Engineer: The target is a DUF1579 domain-containing protein from Actinomycetes: MTENTHTDGRHDFDFFHGHWRTRNRKLADVLDRDCTTWVEFDSTLRCEPVLGGLGNVEPFSAPAMPPSGDPLEAMTLRLFDPRTGNWRIWWISARQPGLLDDNPMEGRFNGKHGEFFAVEIINGEEVRVKWDWDDLGPQGALWEQRFSYDDGVTWHLNWSSAHTRSD

The starting nanobody, numbered sequentially along its chain, is: DVQLQASGGGSVQAGGSLRLSCVASQNISRFEVIGWYRQVPGSQRERVALIWGDLINYAGSVEGRFTISRDNAKNSIYLQMNNLKPEDSAVYYCRALDLREYWGQGTQVTVSS

Structure prediction before any mutation:
Amino acid sequence: MTENTHTDGRHDFDFFHGHWRTRNRKLADVLDRDCTTWVEFDSTLRCEPVLGGLGNVEPFSAPAMPPSGDPLEAMTLRLFDPRTGNWRIWWISARQPGLLDDNPMEGRFNGKHGEFFAVEIINGEEVRVKWDWDDLGPQGALWEQRFSYDDGVTWHLNWSSAHTRSD
Amino acid sequence: DVQLQASGGGSVQAGGSLRLSCVASQNISRFEVIGWYRQVPGSQRERVALIWGDLINYAGSVEGRFTISRDNAKNSIYLQMNNLKPEDSAVYYCRALDLREYWGQGTQVTVSS
């Protein structure tokens, strides 16, 4: 029996199951390439496995979500595809009701670091999006979002989240 | 305005050790996350090690060989690199994060067989 080594990535997000309190730092307007104003806001989330561990669902709540400062309810859906070894990740927001975007982030973990990518069109321009996850064990996790405006040559941080377990 | 000055790189034979230092122009307790990254020409920067409060994360390729630390009195972040391998050759960058990220200018590490 000769097989390629296959990473069983379906457990990549097991560290994140449960309840979290999150400190966020975000550019006020990530759609404005020249924005330099940073805002801080708090959120909570609850990540639960579904589909026998082939996915998870994560309701998200922020009492004062920028730029408006209005409350936001959203949800993250993550689905693992054992054929590719990748996850696909959707963000579903109450500010865009009834919409399920067909352009998910896609990627995987290598050890305790996860990298995920998508391509967006923002103001008529192709923008590459990168998410970086860091698993710091049972009590902490970090997540960062970066955009690239030059096809992945340089990357610009525009949102970071520091998650502390709250359950 | 934050400046980070990285130093301590050099050439070493495989199996050797180096200690990288990064001195910040501001009190390092200000920063929520501090770390070291490395980059080989033509590749993306990759995380080597980071500290968030009491939590520490290492890349799998360096775990057990590298140790990140901080000295608040000296406004310094360190990376102790033991049992160096040729694949550790890269430019190493320190990083500090509060609202935004700040990077050092890099220090070259070259490991020969």
């Amino acid at each position: 029996m000769t097989e390629n080594t296959h990473t069983d990535g379906r457990h990549d997000f097991d560290f994140f199951h449960g309840h979290w309190r999150t400190r966020n730092r975000k550019l006020a307007d990530v759609l404005d390439r020249d924005c330099t104003t940073w805002v801080e806001f708090d959120s909570t989330l609850r990540c639960e496995p579904v589909l026998g561990g082939l996915g998870n669902v994560e309701p998200f709540s922020a009492p004062a979500m920028p730029p408006s400062g209005d409350p936001l309810e959203a949800m993250t859906l993550r689905l693992f595809d054992p054929r590719t070894g990748n996850w696909r990740i959707w963000w579903i927001s109450a500010r865009q009701p009834g919409l399920l975007d067909d352009n998910p982030m896609e990627g995987r973990f290598n050890g305790k670091h996860g990298e995920f990518f998508a391509v967006e069109i923002i103001n008529g321009e192709e923008v590459r999006v990168k998410w970086d996850w860091d698993d710091l064990g049972p009590q902490g996790a970090l997540w960062e979002q970066r955009f690239s405006y030059d096809d992945g040559v340089t990357w610009h941080l525009n949102w970071s989240s520091a998650h502390t377990r709250s359950d | 305005d934050v400046q980070l000055q990285a130093s301590g790189g050099g050439s070493v034979q495989a199996g050797g050790s180096l200690r990288l230092s990064c001195v910040a122009s501001q009190n390092i307790s200000r920063f929520e996350v501090i770390g070291w990254y490395r980059q080989v020409p033509g590749s993306q920067r990759e995380r080597v090690a980071l500290i968030w409060g009491d939590l520490i994360n290492y890349a799998g390729s360096v775990e057990g060989r590298f140790t990140i630390s901080r000295d608040n009195a000296k406004n310094s972040i360190y990376l102790q690199m033991n049992n160096l391998k040729p694949e550790d050759s890269a430019v190493y960058y320190c990083r500090a994060l509060d609202l935004r990220e700040y990077w050092g200018q890099g220090t070259q590490v070259t490991v020969s067989s």

Analyst: All structures here are computed, so every effect on binding is a prediction rather than a measurement.

Engineer: What does the first trial, I56V/N57S/L97S in the binder, do?

Analyst: It ranks lower than the starting sequence. In CDR2, S57 keeps the hydrogen bond to the backbone of target D135 but stops packing against L136, which binder position 56 still only grazes. In CDR3, S97 gives up leucine's faint contacts. Thinner packing may explain the drop, though no single replacement can be blamed.

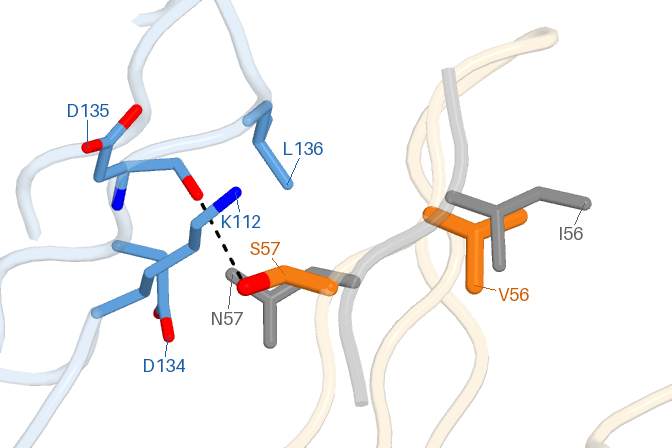
N57S and I56V near target D135 and L136, with old side chains gray, new ones orange and target residues blue. In every panel, a dashed line is a polar contact in that particular model; some don't hold up in repeat predictions, and the text doesn't count them.

Engineer: How does D98K fare in CDR3?

Analyst: Far lower. The backbone of binder D98 hydrogen-bonds to target R25, whereas K98 hardly reaches that arginine. Swapping a negative charge for a positive one beside R25 probably adds repulsion.

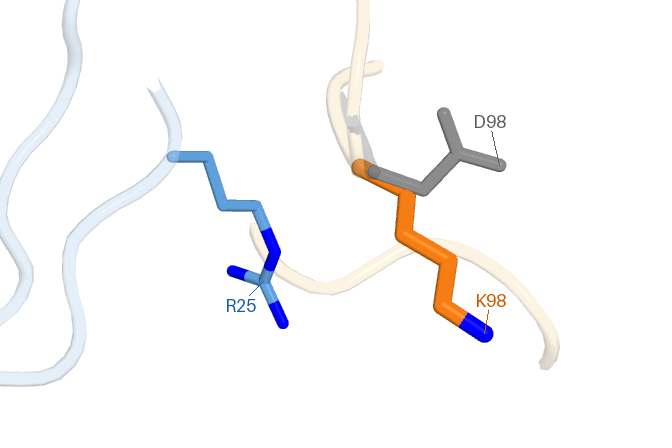
D98K beside target R25.

Engineer: And L50R in CDR2?

Analyst: That ranks far lower too. Binder L50 rests against target D134 and L136. The variant has no reliable placement, so its contacts are unknown, but a long, charged side chain may fit poorly there despite the nearby aspartate.

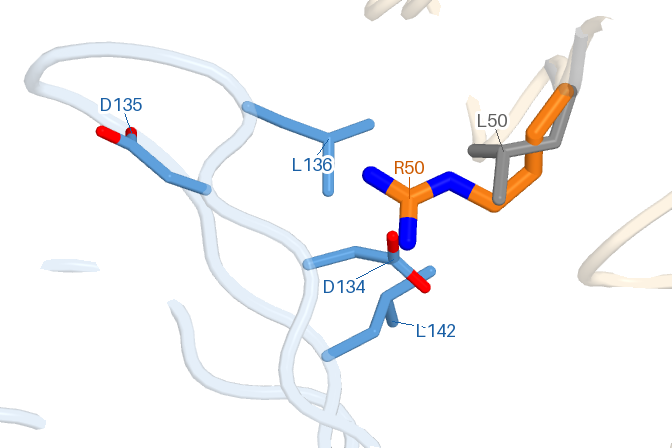
L50R laid onto the parent's pose, near target D134, L136 and L142.

Engineer: What about W52L/L97E?

Analyst: The pair ranks far below the parent sequence. Binder W52 originally lies against target G140, L142, A162 and H163, while L97 brushes target E144, L157 and S160. A glutamate near E144 could be repelled, but the variant's pose is uncertain and this trial cannot separate the replacements.

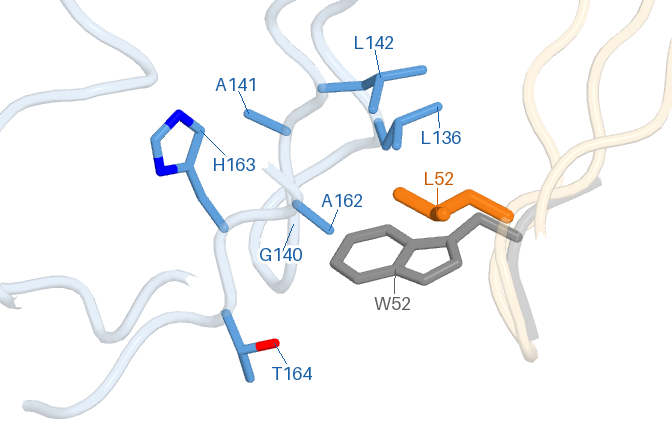
W52L among target G140, L142, A162 and H163.

Engineer: What happens with G53R/D98E/R100E?

Analyst: It ranks higher and becomes the parent sequence. Binder R53 hydrogen-bonds to target T164, where glycine has no lasting contact. E98 loses the backbone bond to target R25 but keeps a negative charge nearby, and E100 packs against target W38 as arginine does. The new bond plausibly helps, although the gain belongs to the whole set.

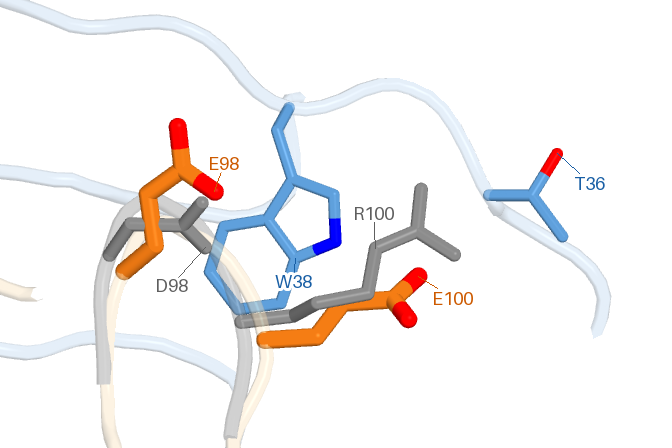
R100E and D98E with target T36 and W38.

Engineer: Where does W52L/E98K/E100Q land?

Analyst: Lower than the new parent sequence. Binder L52 keeps target L136 and A162 but lets go of L142 and H163. K98 still skims target R25, and Q100 still meets W38. Either the reduced packing or the loss of negative charge in CDR3 could be responsible.

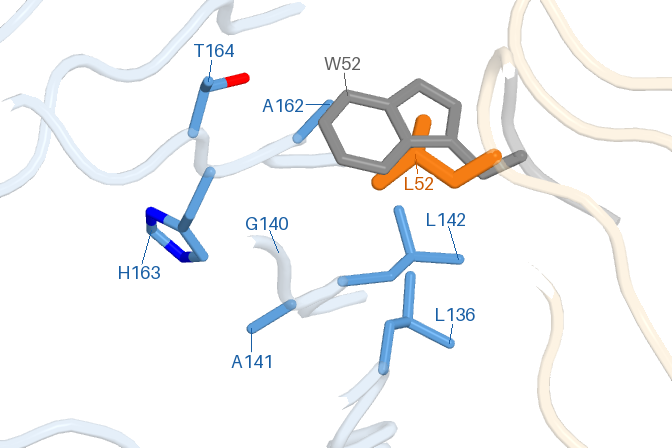
W52L with target L136, L142, A162 and H163.

Engineer: How about L97I/L99A?

Analyst: This trial ranks lower. Binder I97 gains packing against target L157, but A99 reaches only target R25 and W38, whereas leucine also reaches E40. Shortening position 99 may cost more than isoleucine adds.

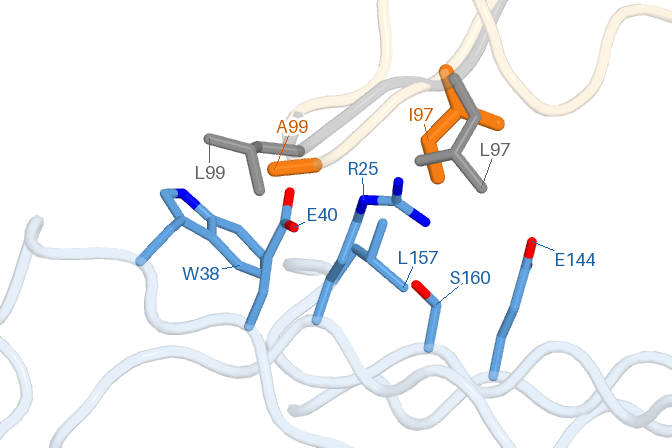
L99A and L97I with target R25, W38, E40 and L157.

Engineer: What comes of L50Y/E101D?

Analyst: A far lower rank. In the parent sequence, L50 contacts target D134, L136 and L142, and E101 forms a salt bridge with target R146. Tyrosine may crowd its site, and the shorter aspartate may reach R146 less easily, but there is no dependable pose to confirm either.

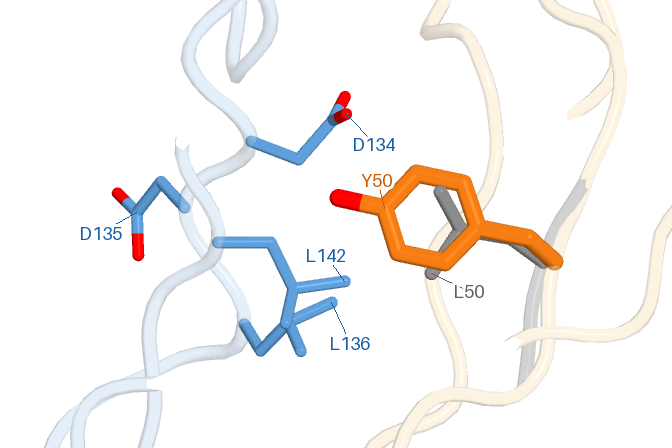
L50Y superimposed on the parent's pose, beside target D134, L136 and L142.

Engineer: And L50H by itself?

Analyst: It ranks far lower. Histidine hydrogen-bonds to target D134 but gives up leucine's packing, and binder R53 loses its bond to target T164. A polar contact seems a poor exchange for covering the target's nonpolar L136 and L142.

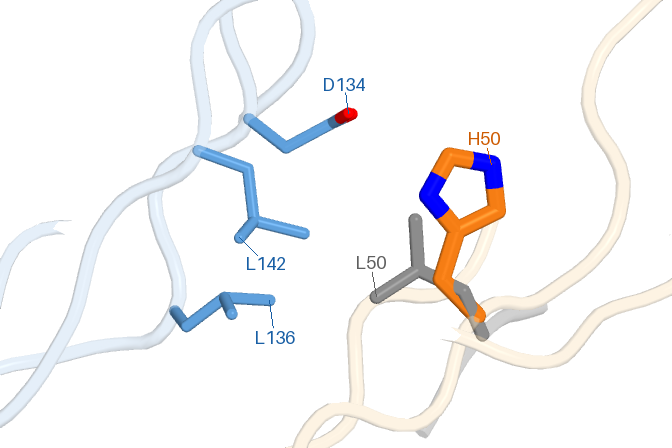
L50H next to target D134, L136 and L142.

Engineer: What does W52L do alone?

Analyst: It ranks higher and is carried forward. Leucine keeps target L136 while shedding tryptophan's contacts with L142, A162 and H163. Elsewhere, binder L55 picks up target Q139, while L50 loses target L142 and L99 loses target E40. These contacts don't readily explain the gain. Still, W52L/E98K/E100Q comes from the same parent sequence, so its drop points to the CDR3 pair. L97E likewise becomes the suspect in W52L/L97E, though that background differs.

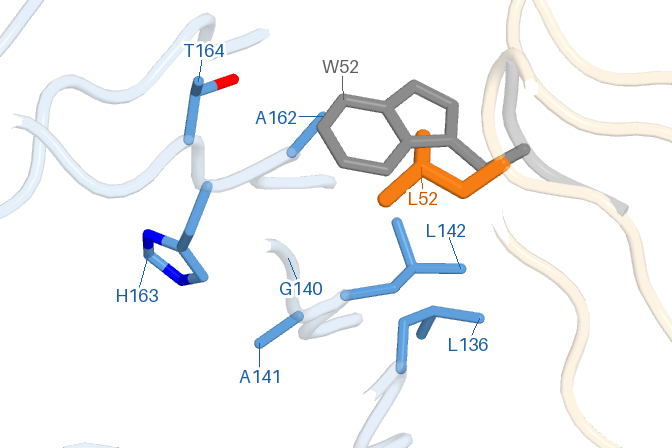
W52L alongside target L136, A141, L142 and A162.

Engineer: How does L50G compare?

Analyst: Glycine ranks lower. With no side chain, position 50 loses its packing against target D134 and L136. Binder L55 also leaves L136, and N57 loses its bond to target D135, suggesting that L50 helps seat the surrounding CDR2.

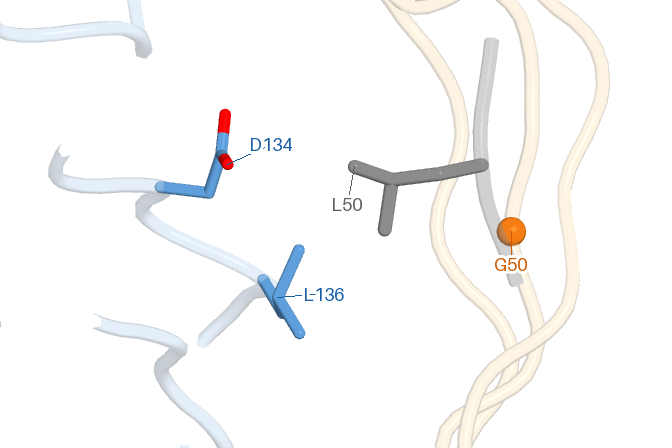
L50G near target D134 and L136.

Engineer: What is the outcome for I56K/N57T?

Analyst: It ranks higher, and both replacements join the parent sequence. Like asparagine, T57 bonds to the backbone of target D135 and packs against L136, while K56 stays marginal. Binder R47 gains a hydrogen bond to the backbone of target K112, L50 trades target D134 for L142, and L99 regains target E40. The benefit may come from this subtle reseating, with neither replacement isolated.

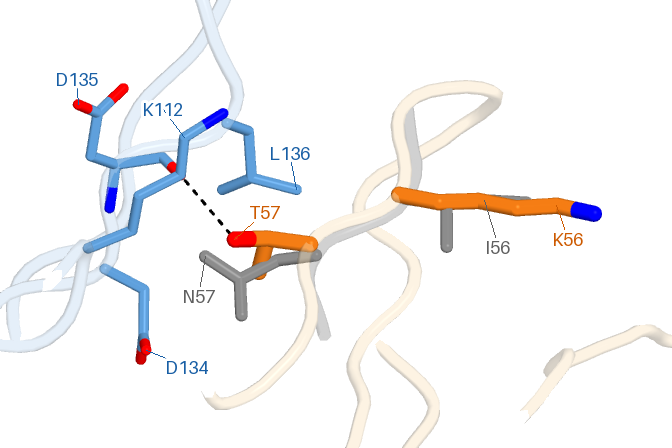
N57T and I56K with target K112, D134, D135 and L136.

Engineer: What about V33I/L55F/L99S?

Analyst: Together they rank far lower. In CDR1, I33 keeps target L142, and in CDR2, F55 keeps target L136 and Q139. S99, however, retains only target W38, losing R25 and E40. Binder R47 and R53 also lose their bonds to the target backbone. As with L99A, a small residue at 99 is a plausible cause, but it again comes with other changes.

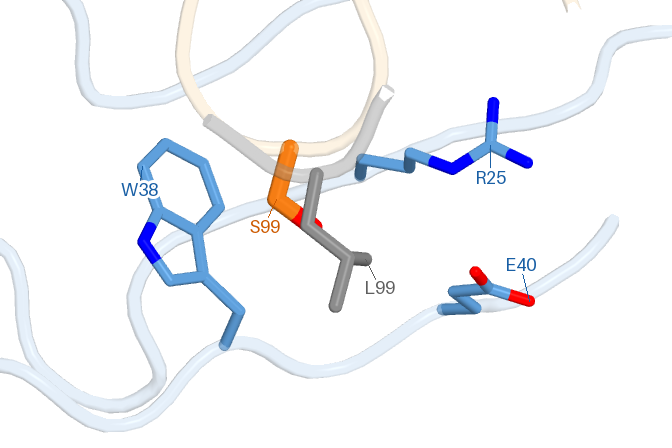
L99S beside target R25, W38 and E40.

Engineer: How does T57S/R95G/E100I do?

Analyst: Its rank is far lower. Glycine removes the side chain that bridges to target E144, serine lacks threonine's methyl group near target L136, and isoleucine removes a charge beside target W38. Losing the salt bridge may matter most, but the variant cannot be placed with confidence.

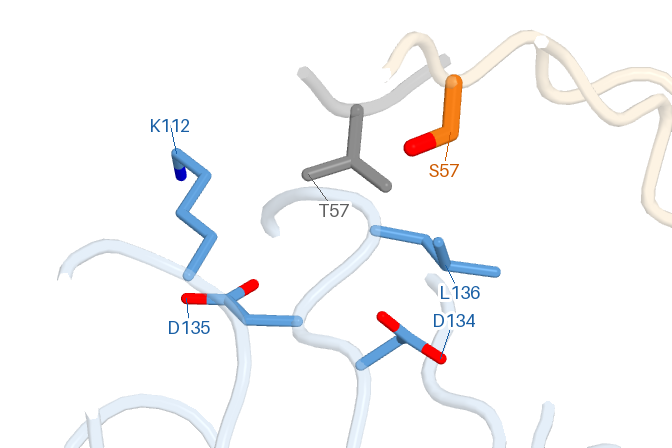
T57S near target D134, D135 and L136.

Engineer: And L52I/L55H/E101P?

Analyst: That also ranks far lower. Both binder leucines normally lean on target L136, and E101 pairs with target R146 while touching L157. Proline removes that charge and constrains the backbone, and histidine makes position 55 more polar. With no trustworthy pose, these remain possible causes only.

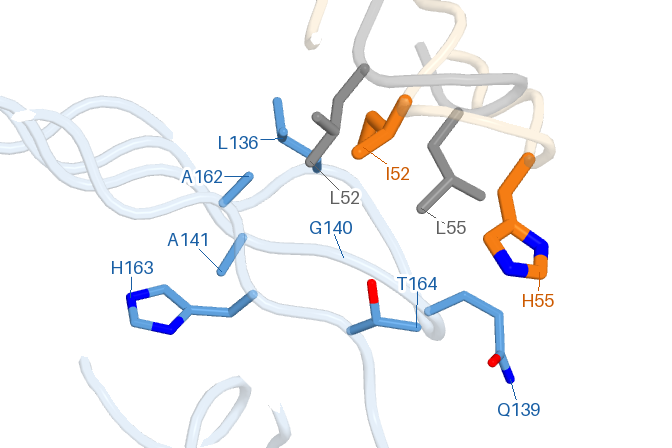
L52I and L55H with target L136, Q139 and A141.

Engineer: Which design is best overall?

Analyst: The one carrying W52L/G53R/I56K/N57T/D98E/R100E, which ranks far higher than the start and has a confidently predicted interface. Its sequence is: DVQLQASGGGSVQAGGSLRLSCVASQNISRFEVIGWYRQVPGSQRERVALILRDLKTYAGSVEGRFTISRDNAKNSIYLQMNNLKPEDSAVYYCRALELEEYWGQGTQVTVSS

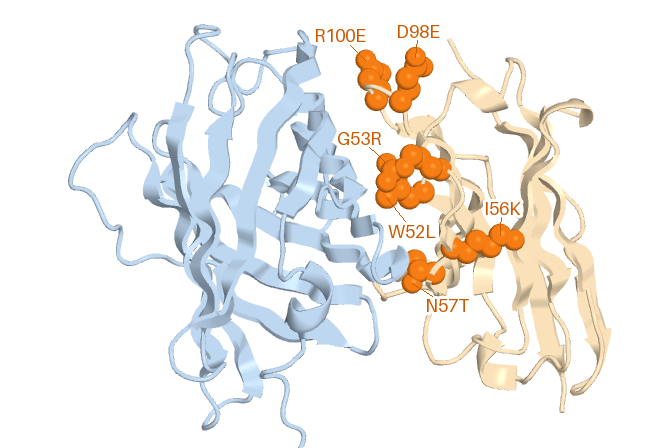
The whole final complex, with the target pale blue, the binder pale orange and side chains that differ from the start as orange spheres.

Engineer: What does this target want from a binder?

Analyst: The predictions favor moderately sized nonpolar side chains over target L136 and L142, supplied by binder V33, L50, L52 and L55. Leucine outranks every alternative tried at 50 and beats tryptophan at 52. Beside this patch, they favor a residue at 57 that both packs and bonds to the backbone of target D135, as threonine does, and an arginine at 53 reaching target H163 and T164, though both arrive in combinations.

Complementary charges surround the patch: binder E32 pairs with target R25, framework R47 with target D134, R95 with target E144, and E101 with target R146. Binder L99 spans target R25, W38 and E40, flanked by acidic residues at 98 and 100.

The clearest things to avoid are lysine at 98 and arginine, histidine or glycine at 50. With less certainty, since the evidence comes from combined replacements, the predictions also disfavor shrinking L99, making 97 polar, or disturbing the salt bridges of R95 and E101.